# Side-chain substitutions in a nanobody against a VRR-NUC domain protein

The target was a VRR-NUC domain-containing protein from metagenomes, possibly a single domain of it.

Target sequence: MKRKDRFKIRITENNVKRLVKDYLDIKGYFHFPITQGLGAYKGIPDRIAVKNGKTIYIEVKKPGGKQSEHQIKFQVDLERAGGEYILITCFEDLINKII

Starting nanobody, numbered sequentially along the chain: QVQLVESGGGLVQPGGSLRLSCAASRSISDNDVVGWYRQAPGKERESVASHYLRALILYADSVKGRFTISRDNAKNTVYLQMNSLKPEDTAVYYCTTLDLRSEEESWGQGTQVTVSS

Structure prediction before any mutation:
């Protein structure tokens, strides 16, 4: 399958979120969305996924989408603390980054 | 290894319809990604339609509203219904699967679709 063929299909952020949910189900992750409310930490990502004692924080964007300044700061702070942050923008990101 | 065999291609007039079939040698499940690609003479292979997992179906802009991907798990078959065909739809159409557990990708041999007056 050639990479160019995949780039011709237009994918929205909601499409990518659905792919993430289904992929995590199939791969056997315990996962749930992060719902922001009063007092929520700025820049928190879309979803947490856990498997085999490892926790990953998943941010979803459409292809070409960018993190906000708050999301970038969150990622930096999380990674400095030893956490794992994964940005997913397409189906290929899922299969390459989430084992 | 999944073996895929496409059928249903042929010669059709502009405005006509064809239904392509892709028979798989073993079960296709909701955990598989299935799709249709096409390659016109002198062009690179391009994605036409994809059925991602249980629910997500995507179409190339050039075929949206005219083509419909579906599958029949009981028959281990993926379909592409092609309506309102245009000369630019002329290509070899390939069925593909991706098994997410093994990460194995499979391709059929292709079936020719020719749209000509």
């Amino acid at each position: 399958m050639k990479r160019k063929d995949r780039f011709k299909i237009r994918i929205t952020e909601n499409n990518v979120k659905r792919l993430v949910k289904d992929y995590l189900d199939i791969k056997g992750y315990f996962h749930f969305p992060i719902t922001q409310g009063l007092g929520a930490y700025k820049g928190i990502p879309d979803r947490i996924a856990v498997k085999n004692g490892k926790t990953i924080y998943i941010e979803v964007k459409k292809p070409g989408g960018k993190q906000s300044e708050h999301q970038i700061k969150f990622q930096v702070d999380l990674e400095r603390a030893g956490g794992e942050y994964i940005l997913i923008t397409c189906f290929e990101d899922l299969i390459n980054k989430i084992i | 290894q999944v073996q895929l065999v496409e059928s249903g291609g042929g010669l059709v007039q502009p405005g006509g319809s064809l239904r392509l079939s892709c028979a798989a040698s073993r079960s296709i499940s909701d955990n598989d990604v299935v799709g249709w690609y096409r390659q016109a003479p002198g062009k690179e292979r391009e994605s036409v339609a994809s059925h991602y997992l249980r629910a997500l179906i995507l179409y190339a802009d050039s075929v949206k509203g005219r083509f419909t991907i579906s599958r029949d798990n009981a028959k281990n078959t993926v379909y592409l219904q092609m309506n309102s065909l245009k000369p630019e739809d002329t290509a070899v159409y390939y069925c593909t699967t991706l098994d997410l557990r093994s990460e194995e990708e499979s391709w059929g041999q292709g079936t020719q679709v020719t749209v000509s007056s």

All structures and effects on binding were computed, not measured.

## Asn31 to Ile and Leu56 to Ser

In the starting nanobody, Asn31 of CDR1 lay against target Ile26, and Leu56 of CDR2 against target Asn15, Arg18 and Leu19. Together the substitutions were predicted to impair binding severely. No reliable binding mode emerged. Loss of leucine's nonpolar surface was a plausible cause, though the two changes could not be separated.

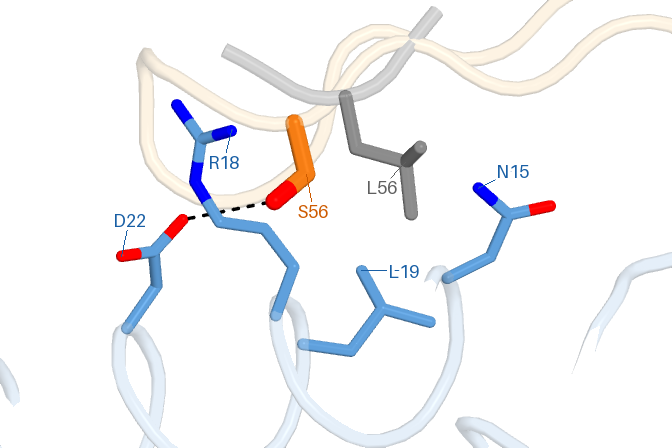
Leu56 to Ser near target Asn15, Arg18, Leu19 and Asp22, with the old side chain gray, the new one orange and target residues blue. Throughout, dashed lines are the polar contacts of just the one model drawn; only those that persist from model to model count as bonds in the text.

## Ser50 to Asn and Leu100 to Val

Ser50 of CDR2 grazed target Ile9. Leu100 of CDR3 packed against target Tyr23 and Phe91 and made a backbone hydrogen bond with Lys27. The modelled interface improved, and this variant became the incumbent, the best design so far. Asn50 still only brushed Ile9, while Val100 settled against Ile26 and Phe91. The shorter hydrophobe may have fitted these helical residues more comfortably, but asparagine could also have contributed.

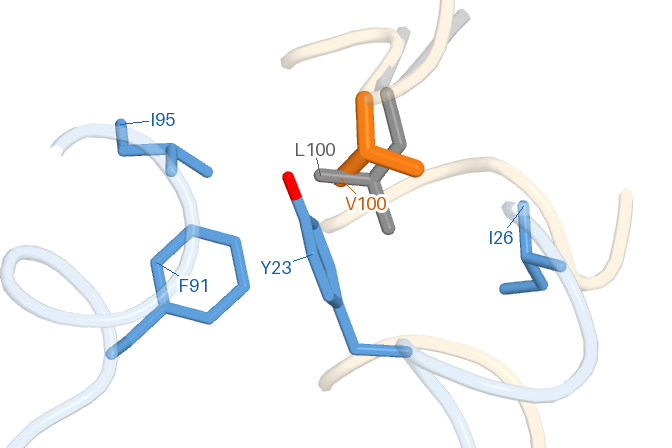
Leu100 to Val among target Tyr23, Ile26, Phe91 and Ile95.

## Asp32 to Thr and Leu53 to Phe

Asp32 of CDR1 had no persistent partner, whereas Leu53 of CDR2 rested on target Asp22, Tyr23 and Ile26. Predicted affinity was essentially unchanged, and the incumbent stayed. Thr32 also remained out of contact. Phe53 additionally reached Leu19 and Phe91, but binder Val100 lost Phe91, so the ring may simply have redistributed the packing.

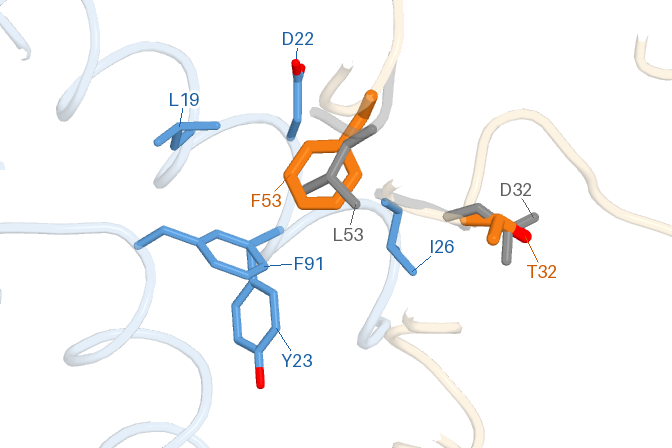
Leu53 to Phe and Asp32 to Thr, with target Leu19, Asp22, Tyr23, Ile26 and Phe91.

## Arg54 to Asn and Leu56 to Ile

Arg54 of CDR2 formed salt bridges with target Asp22 and Asp25, although it lay near the like-charged Lys21. Leu56 touched target Asn15 and Leu19. The modelled interface deteriorated sharply. Short, neutral Asn54 made no lasting contact, while Ile56 kept leucine's partners and added Arg18. Losing the salt bridges was a likely cost, perhaps compounded by isoleucine's different branching.

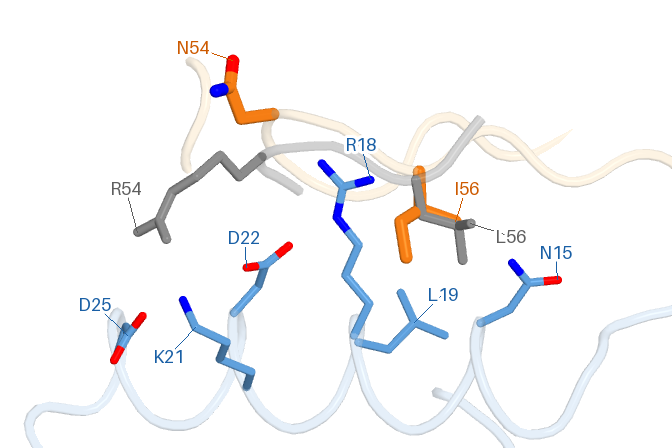
Leu56 to Ile and Arg54 to Asn, with target Asn15, Arg18, Leu19, Lys21, Asp22 and Asp25.

## Arg54 to Lys and Arg101 to Leu

Arg54 bridged to the two target aspartates, and Arg101 of CDR3 skimmed target Ile26 and Lys27. Predicted affinity increased, and both substitutions were carried forward. Lys54 lay against Asp22, retaining a positive charge beside the acidic pair. Leu101 took over packing on Ile26 from binder Val100. Replacing a cation near Lys27 with a nonpolar partner for Ile26 may explain the gain, although neither change was tested alone.

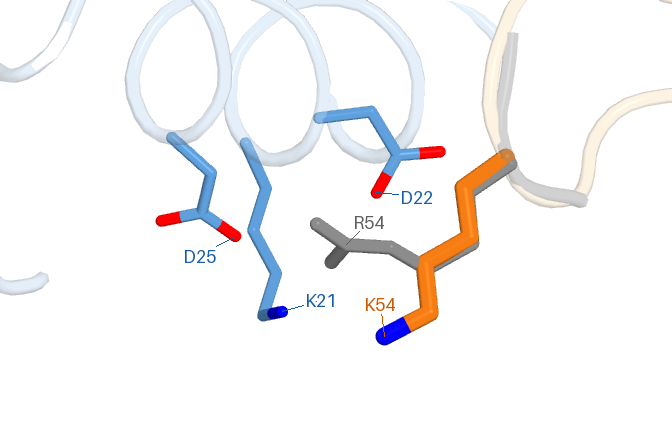
Arg54 to Lys beside target Lys21, Asp22 and Asp25.

## Lys54 to Leu and Leu56 to Met

Lys54 contacted target Asp22, and Leu56 covered target Asn15 and Leu19. A large decrease in predicted affinity followed. Leu54 still touched Asp22 and Met56 added Arg18, while binder Val100 lost Phe91. Leucine offered the aspartate no countercharge, and flexible methionine may have fitted less snugly at position 56.

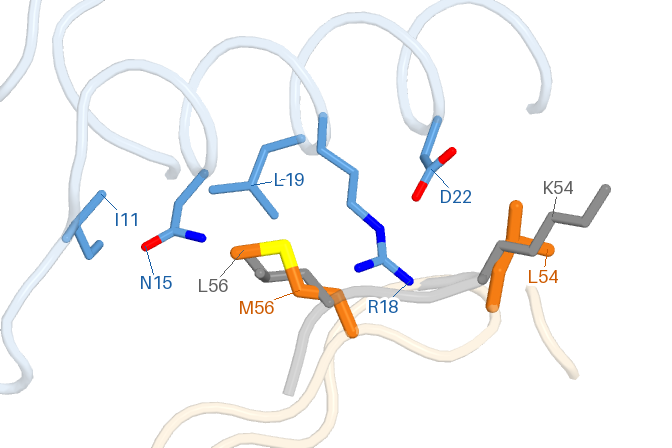
Leu56 to Met and Lys54 to Leu, with target Ile11, Asn15, Arg18, Leu19 and Asp22.

## Asn31 to Glu and Tyr52 to Asp

Asn31 adjoined target Ile26, and Tyr52 of CDR2 packed against target Leu19 and Phe91. The variant was predicted to impair binding greatly, and it could not be placed on the target with confidence. Both substitutions set carboxylates against nonpolar surface, where shedding water is costly, and one also removed an aromatic ring.

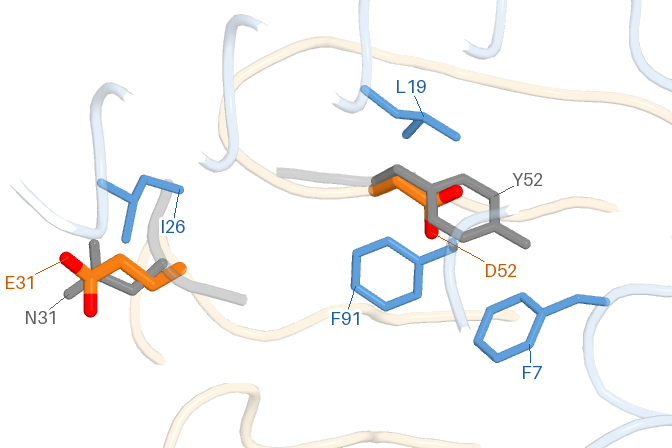
Tyr52 to Asp and Asn31 to Glu, with target Phe7, Leu19, Ile26 and Phe91.

## Asn50 to Gly and Glu105 to Trp

Asn50 lightly touched target Ile9. Glu105 of CDR3 lay against target Met1 and formed a salt bridge with Arg3. The modelled interface deteriorated. Gly50 had no steady partner, and Trp105 only grazed Ile95. An ion pair had apparently been traded for little packing, and glycine may also have loosened CDR2.

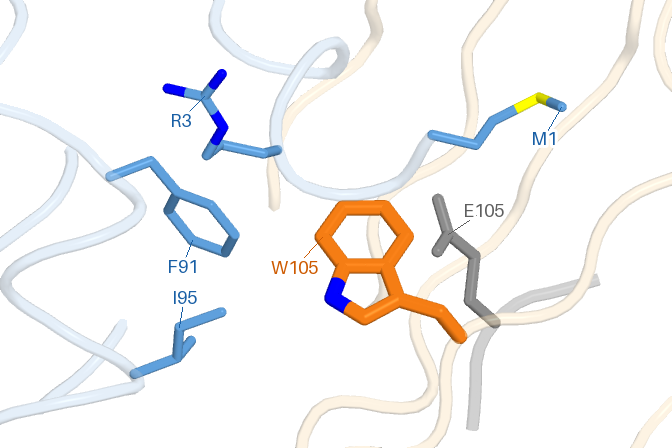
Glu105 to Trp, with target Met1, Arg3, Phe91 and Ile95.

## Tyr52 to His and Leu58 to Ser

Tyr52 sat on target Leu19 and Phe91, and Leu58 of CDR2 on the target's loop residues Ile9 and Ile11. Predicted affinity decreased steeply. His52 touched Phe7 and Leu19 but no longer Phe91, and Ser58 scarcely reached the isoleucines. Both replacements were smaller and more polar, and probably left this hydrophobic surface poorly covered.

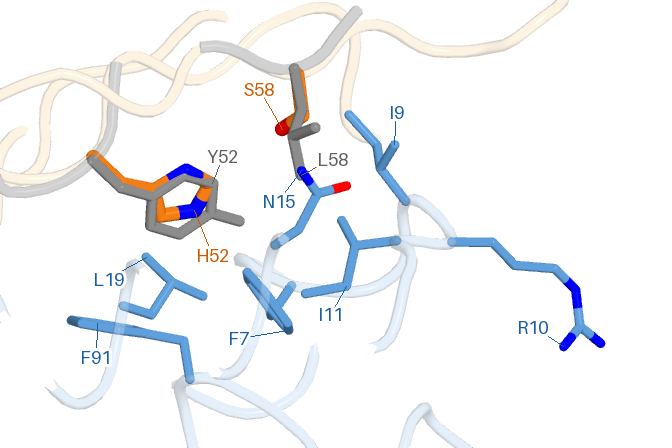
Tyr52 to His and Leu58 to Ser, with target Phe7, Ile9, Ile11, Leu19 and Phe91.

## Tyr52 to Gln and Leu53 to Asn

Between them, these neighbors covered target Leu19, Asp22, Tyr23, Ile26 and Phe91. With both replaced, the modelled interface deteriorated drastically, leaving no dependable arrangement of the complex. Amides need hydrogen-bond partners when buried, and this largely nonpolar patch presumably offered too few.

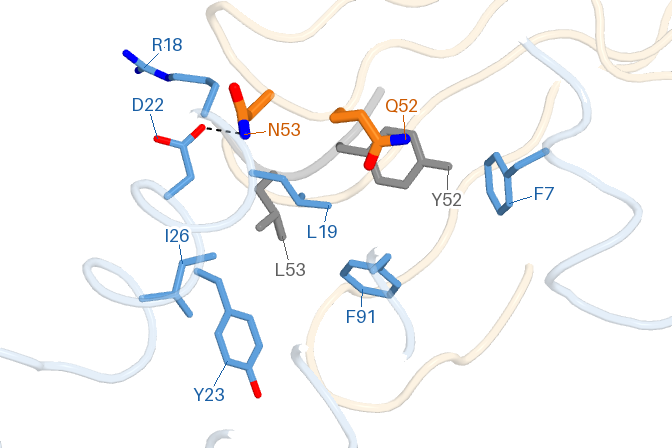
Leu53 to Asn and Tyr52 to Gln, with target Leu19, Asp22, Tyr23, Ile26 and Phe91.

## Asp30 to Ile and Leu53 to Ile

Asp30 of CDR1 just reached target Ile26, while Leu53 packed against target Asp22, Tyr23 and Ile26. The pair was predicted to impair binding. Ile30 found no stable contact. Ile53 kept all three partners, but binder Val100 lost Phe91 and Glu46 lost Phe7. Branching close to the backbone at position 53 may have disturbed the surrounding fit.

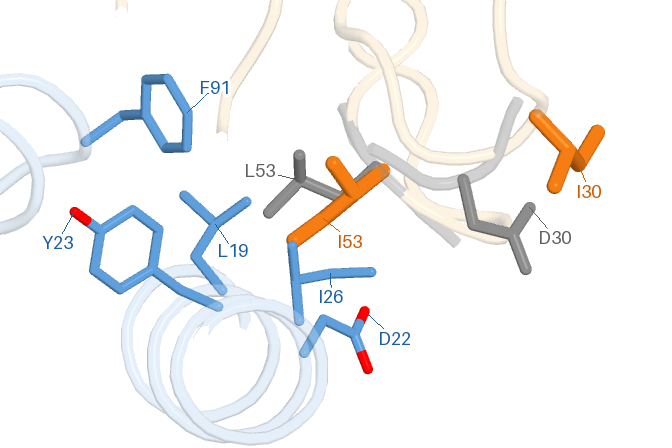
Leu53 to Ile and Asp30 to Ile, with target Asp22, Tyr23, Ile26 and Phe91.

## Asn31 to Ser and Glu103 to Tyr

Asn31 packed against target Ile26, and Glu103 of CDR3 made only glancing contact with target Ile95. The modelled interface improved, making this variant the incumbent. Ser31 touched Ile26 only lightly, whereas Tyr103 lay against Ile95 and hydrogen-bonded to Tyr23 and Lys27. A nonpolar ring with a polar tip suited this mixed surface and was the likelier source of the gain, though it was not isolated.

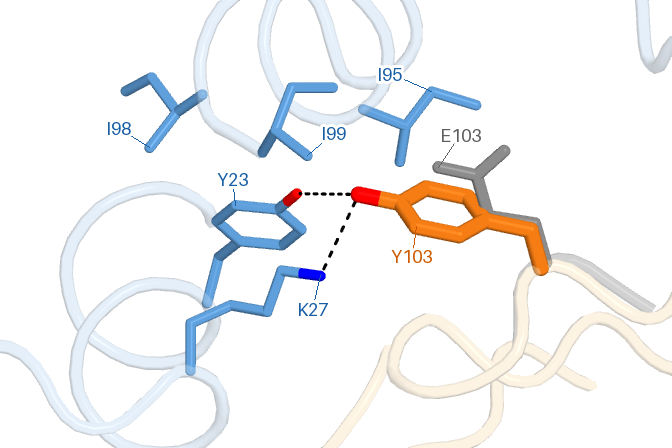
Glu103 to Tyr among target Tyr23, Lys27, Ile95, Ile98 and Ile99.

## Asp30 to Tyr and Leu56 to Phe

Asp30 bordered target Ile26, and Leu56 rested on target Asn15 and Leu19. Predicted affinity decreased substantially. Tyr30 and Phe56 touched the same residues as their predecessors, so the contacts did not explain the loss. Earlier variants at position 56 suggested that it needed leucine's particular shape.

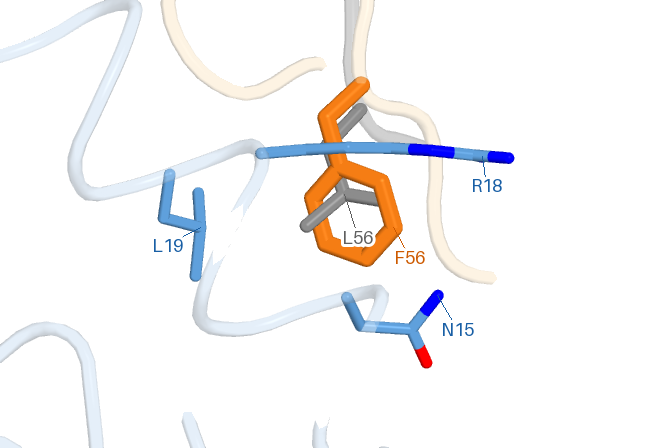
Leu56 to Phe beside target Asn15, Arg18 and Leu19.

## Tyr52 to Trp and Leu58 to Val

In the incumbent, Tyr52 hydrogen-bonded to target Asp5 as well as packing on Leu19 and Phe91. Leu58 covered target Ile9 and Ile11. These substitutions were predicted to impair binding. Trp52 spread over Phe7, Ile9, Ile11 and Leu19 but gave up Asp5 and Phe91. Val58 kept both isoleucines, while binder Tyr103 lost its bond to Tyr23. Broader contact apparently did not compensate for the specific interactions lost.

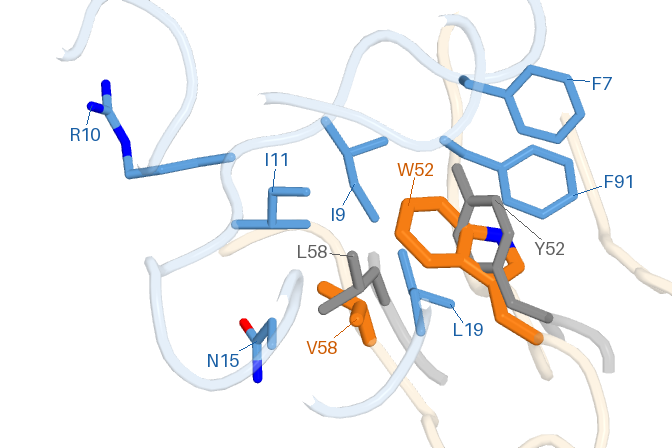
Tyr52 to Trp and Leu58 to Val, with target Phe7, Ile9, Ile11, Leu19 and Phe91.

## Val100 to Tyr and Leu101 to His

Val100 now packed on target Tyr23 and Phe91, with a backbone hydrogen bond to Lys27, and Leu101 lay on target Ile26. The modelled interface deteriorated markedly. Tyr100 touched only Ile26, and His101 had no persistent contact. The ring was probably too bulky for valine's site, and histidine too polar to replace leucine.

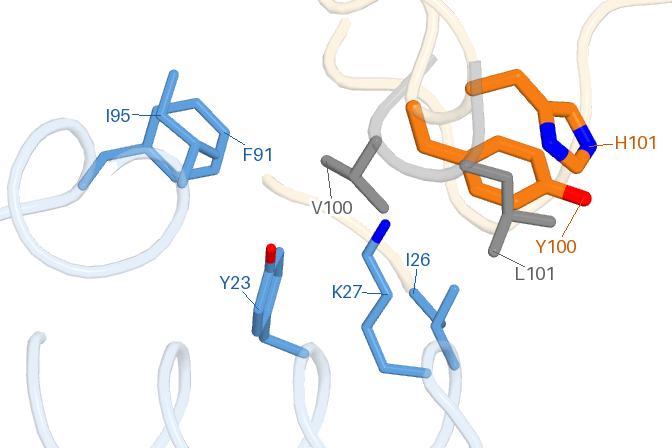
Val100 to Tyr and Leu101 to His, with target Tyr23, Ile26, Lys27, Phe91 and Ile95.

## Leu56 to Ser and Tyr103 to Ile

Leu56 contacted target Asn15 and Leu19, while Tyr103 engaged target Tyr23, Lys27 and Ile95. Predicted affinity decreased. Ser56 merely skimmed Arg18, Leu19 and Asp22, and Ile103 brushed Ile95 without either hydrogen bond. Binder Leu98 also lost Phe91. Both smaller side chains probably fell short of the surfaces their predecessors had covered.

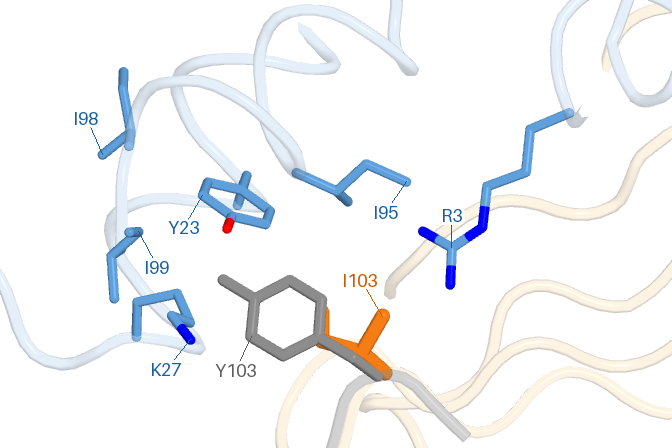
Tyr103 to Ile, with target Tyr23, Lys27, Ile95, Ile98 and Ile99.

## Leu53 to Ile and Leu58 to His

Leu53 lay on target Asp22, Tyr23 and Ile26, and Leu58 on target Ile9 and Ile11. This variant was predicted to impair binding strongly. Both new residues kept those partners, and His58 added a hydrogen bond to the backbone of Arg10. However, the nanobody shifted, separating its Ser47 from Ile9 and its Leu98 from Phe91. One new bond seemingly could not offset a poorer overall fit.

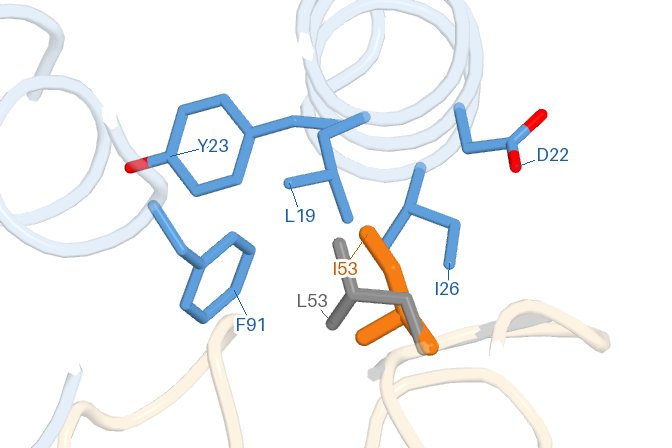
Leu53 to Ile, with target Leu19, Asp22, Tyr23, Ile26 and Phe91.

## The final design and what the target favors

The best design carried Asn31 to Ser, Ser50 to Asn, Arg54 to Lys, Leu100 to Val, Arg101 to Leu and Glu103 to Tyr. Its interface was modelled with confidence, and its predicted binding was far better than that of the starting nanobody.

Final sequence: QVQLVESGGGLVQPGGSLRLSCAASRSISDSDVVGWYRQAPGKERESVANHYLKALILYADSVKGRFTISRDNAKNTVYLQMNSLKPEDTAVYYCTTLDVLSYEESWGQGTQVTVSS

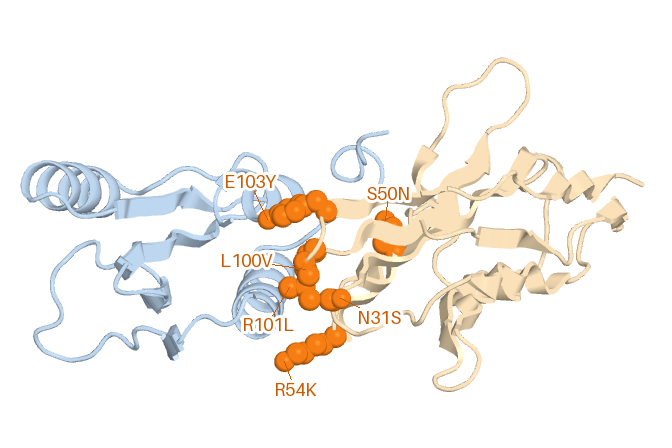
The final complex, with the target pale blue, the binder pale orange and side chains that differ from the start as orange spheres.

The predictions favored a closely fitted hydrophobic core in CDR2, although every substitution was judged as part of a pair. Binder Tyr52 covered target Leu19 and Phe91 and bonded to Asp5. Position 53 accepted leucine or phenylalanine against Tyr23 and Ile26. Leucine was preferred at 56, against Asn15 and Leu19, and at 58, against Ile9 and Ile11.

In CDR3, the predictions favored compact valine at 100 and leucine at 101, covering target Tyr23, Phe91 and Ile26, with Leu98 also on Phe91. Tyrosine at 103 combined packing on Ile95 with hydrogen bonds to Tyr23 and Lys27.

Polar partners completed the final model. Position 54 favored a positive charge, with Lys54 lying against target Asp22 and forming a salt bridge with Asp25. Binder Asn50 and Thr96 bonded to target Arg3, and Asp61 paired with Arg10.

The predictions argued against polar or charged residues in the hydrophobic core, a neutral residue at 54 and a bulky ring at 100. Even similar hydrophobes at 56 and 58, or isoleucine at 53, appeared only in variants with weaker predicted binding, suggesting that shape mattered more than the number of residues touched.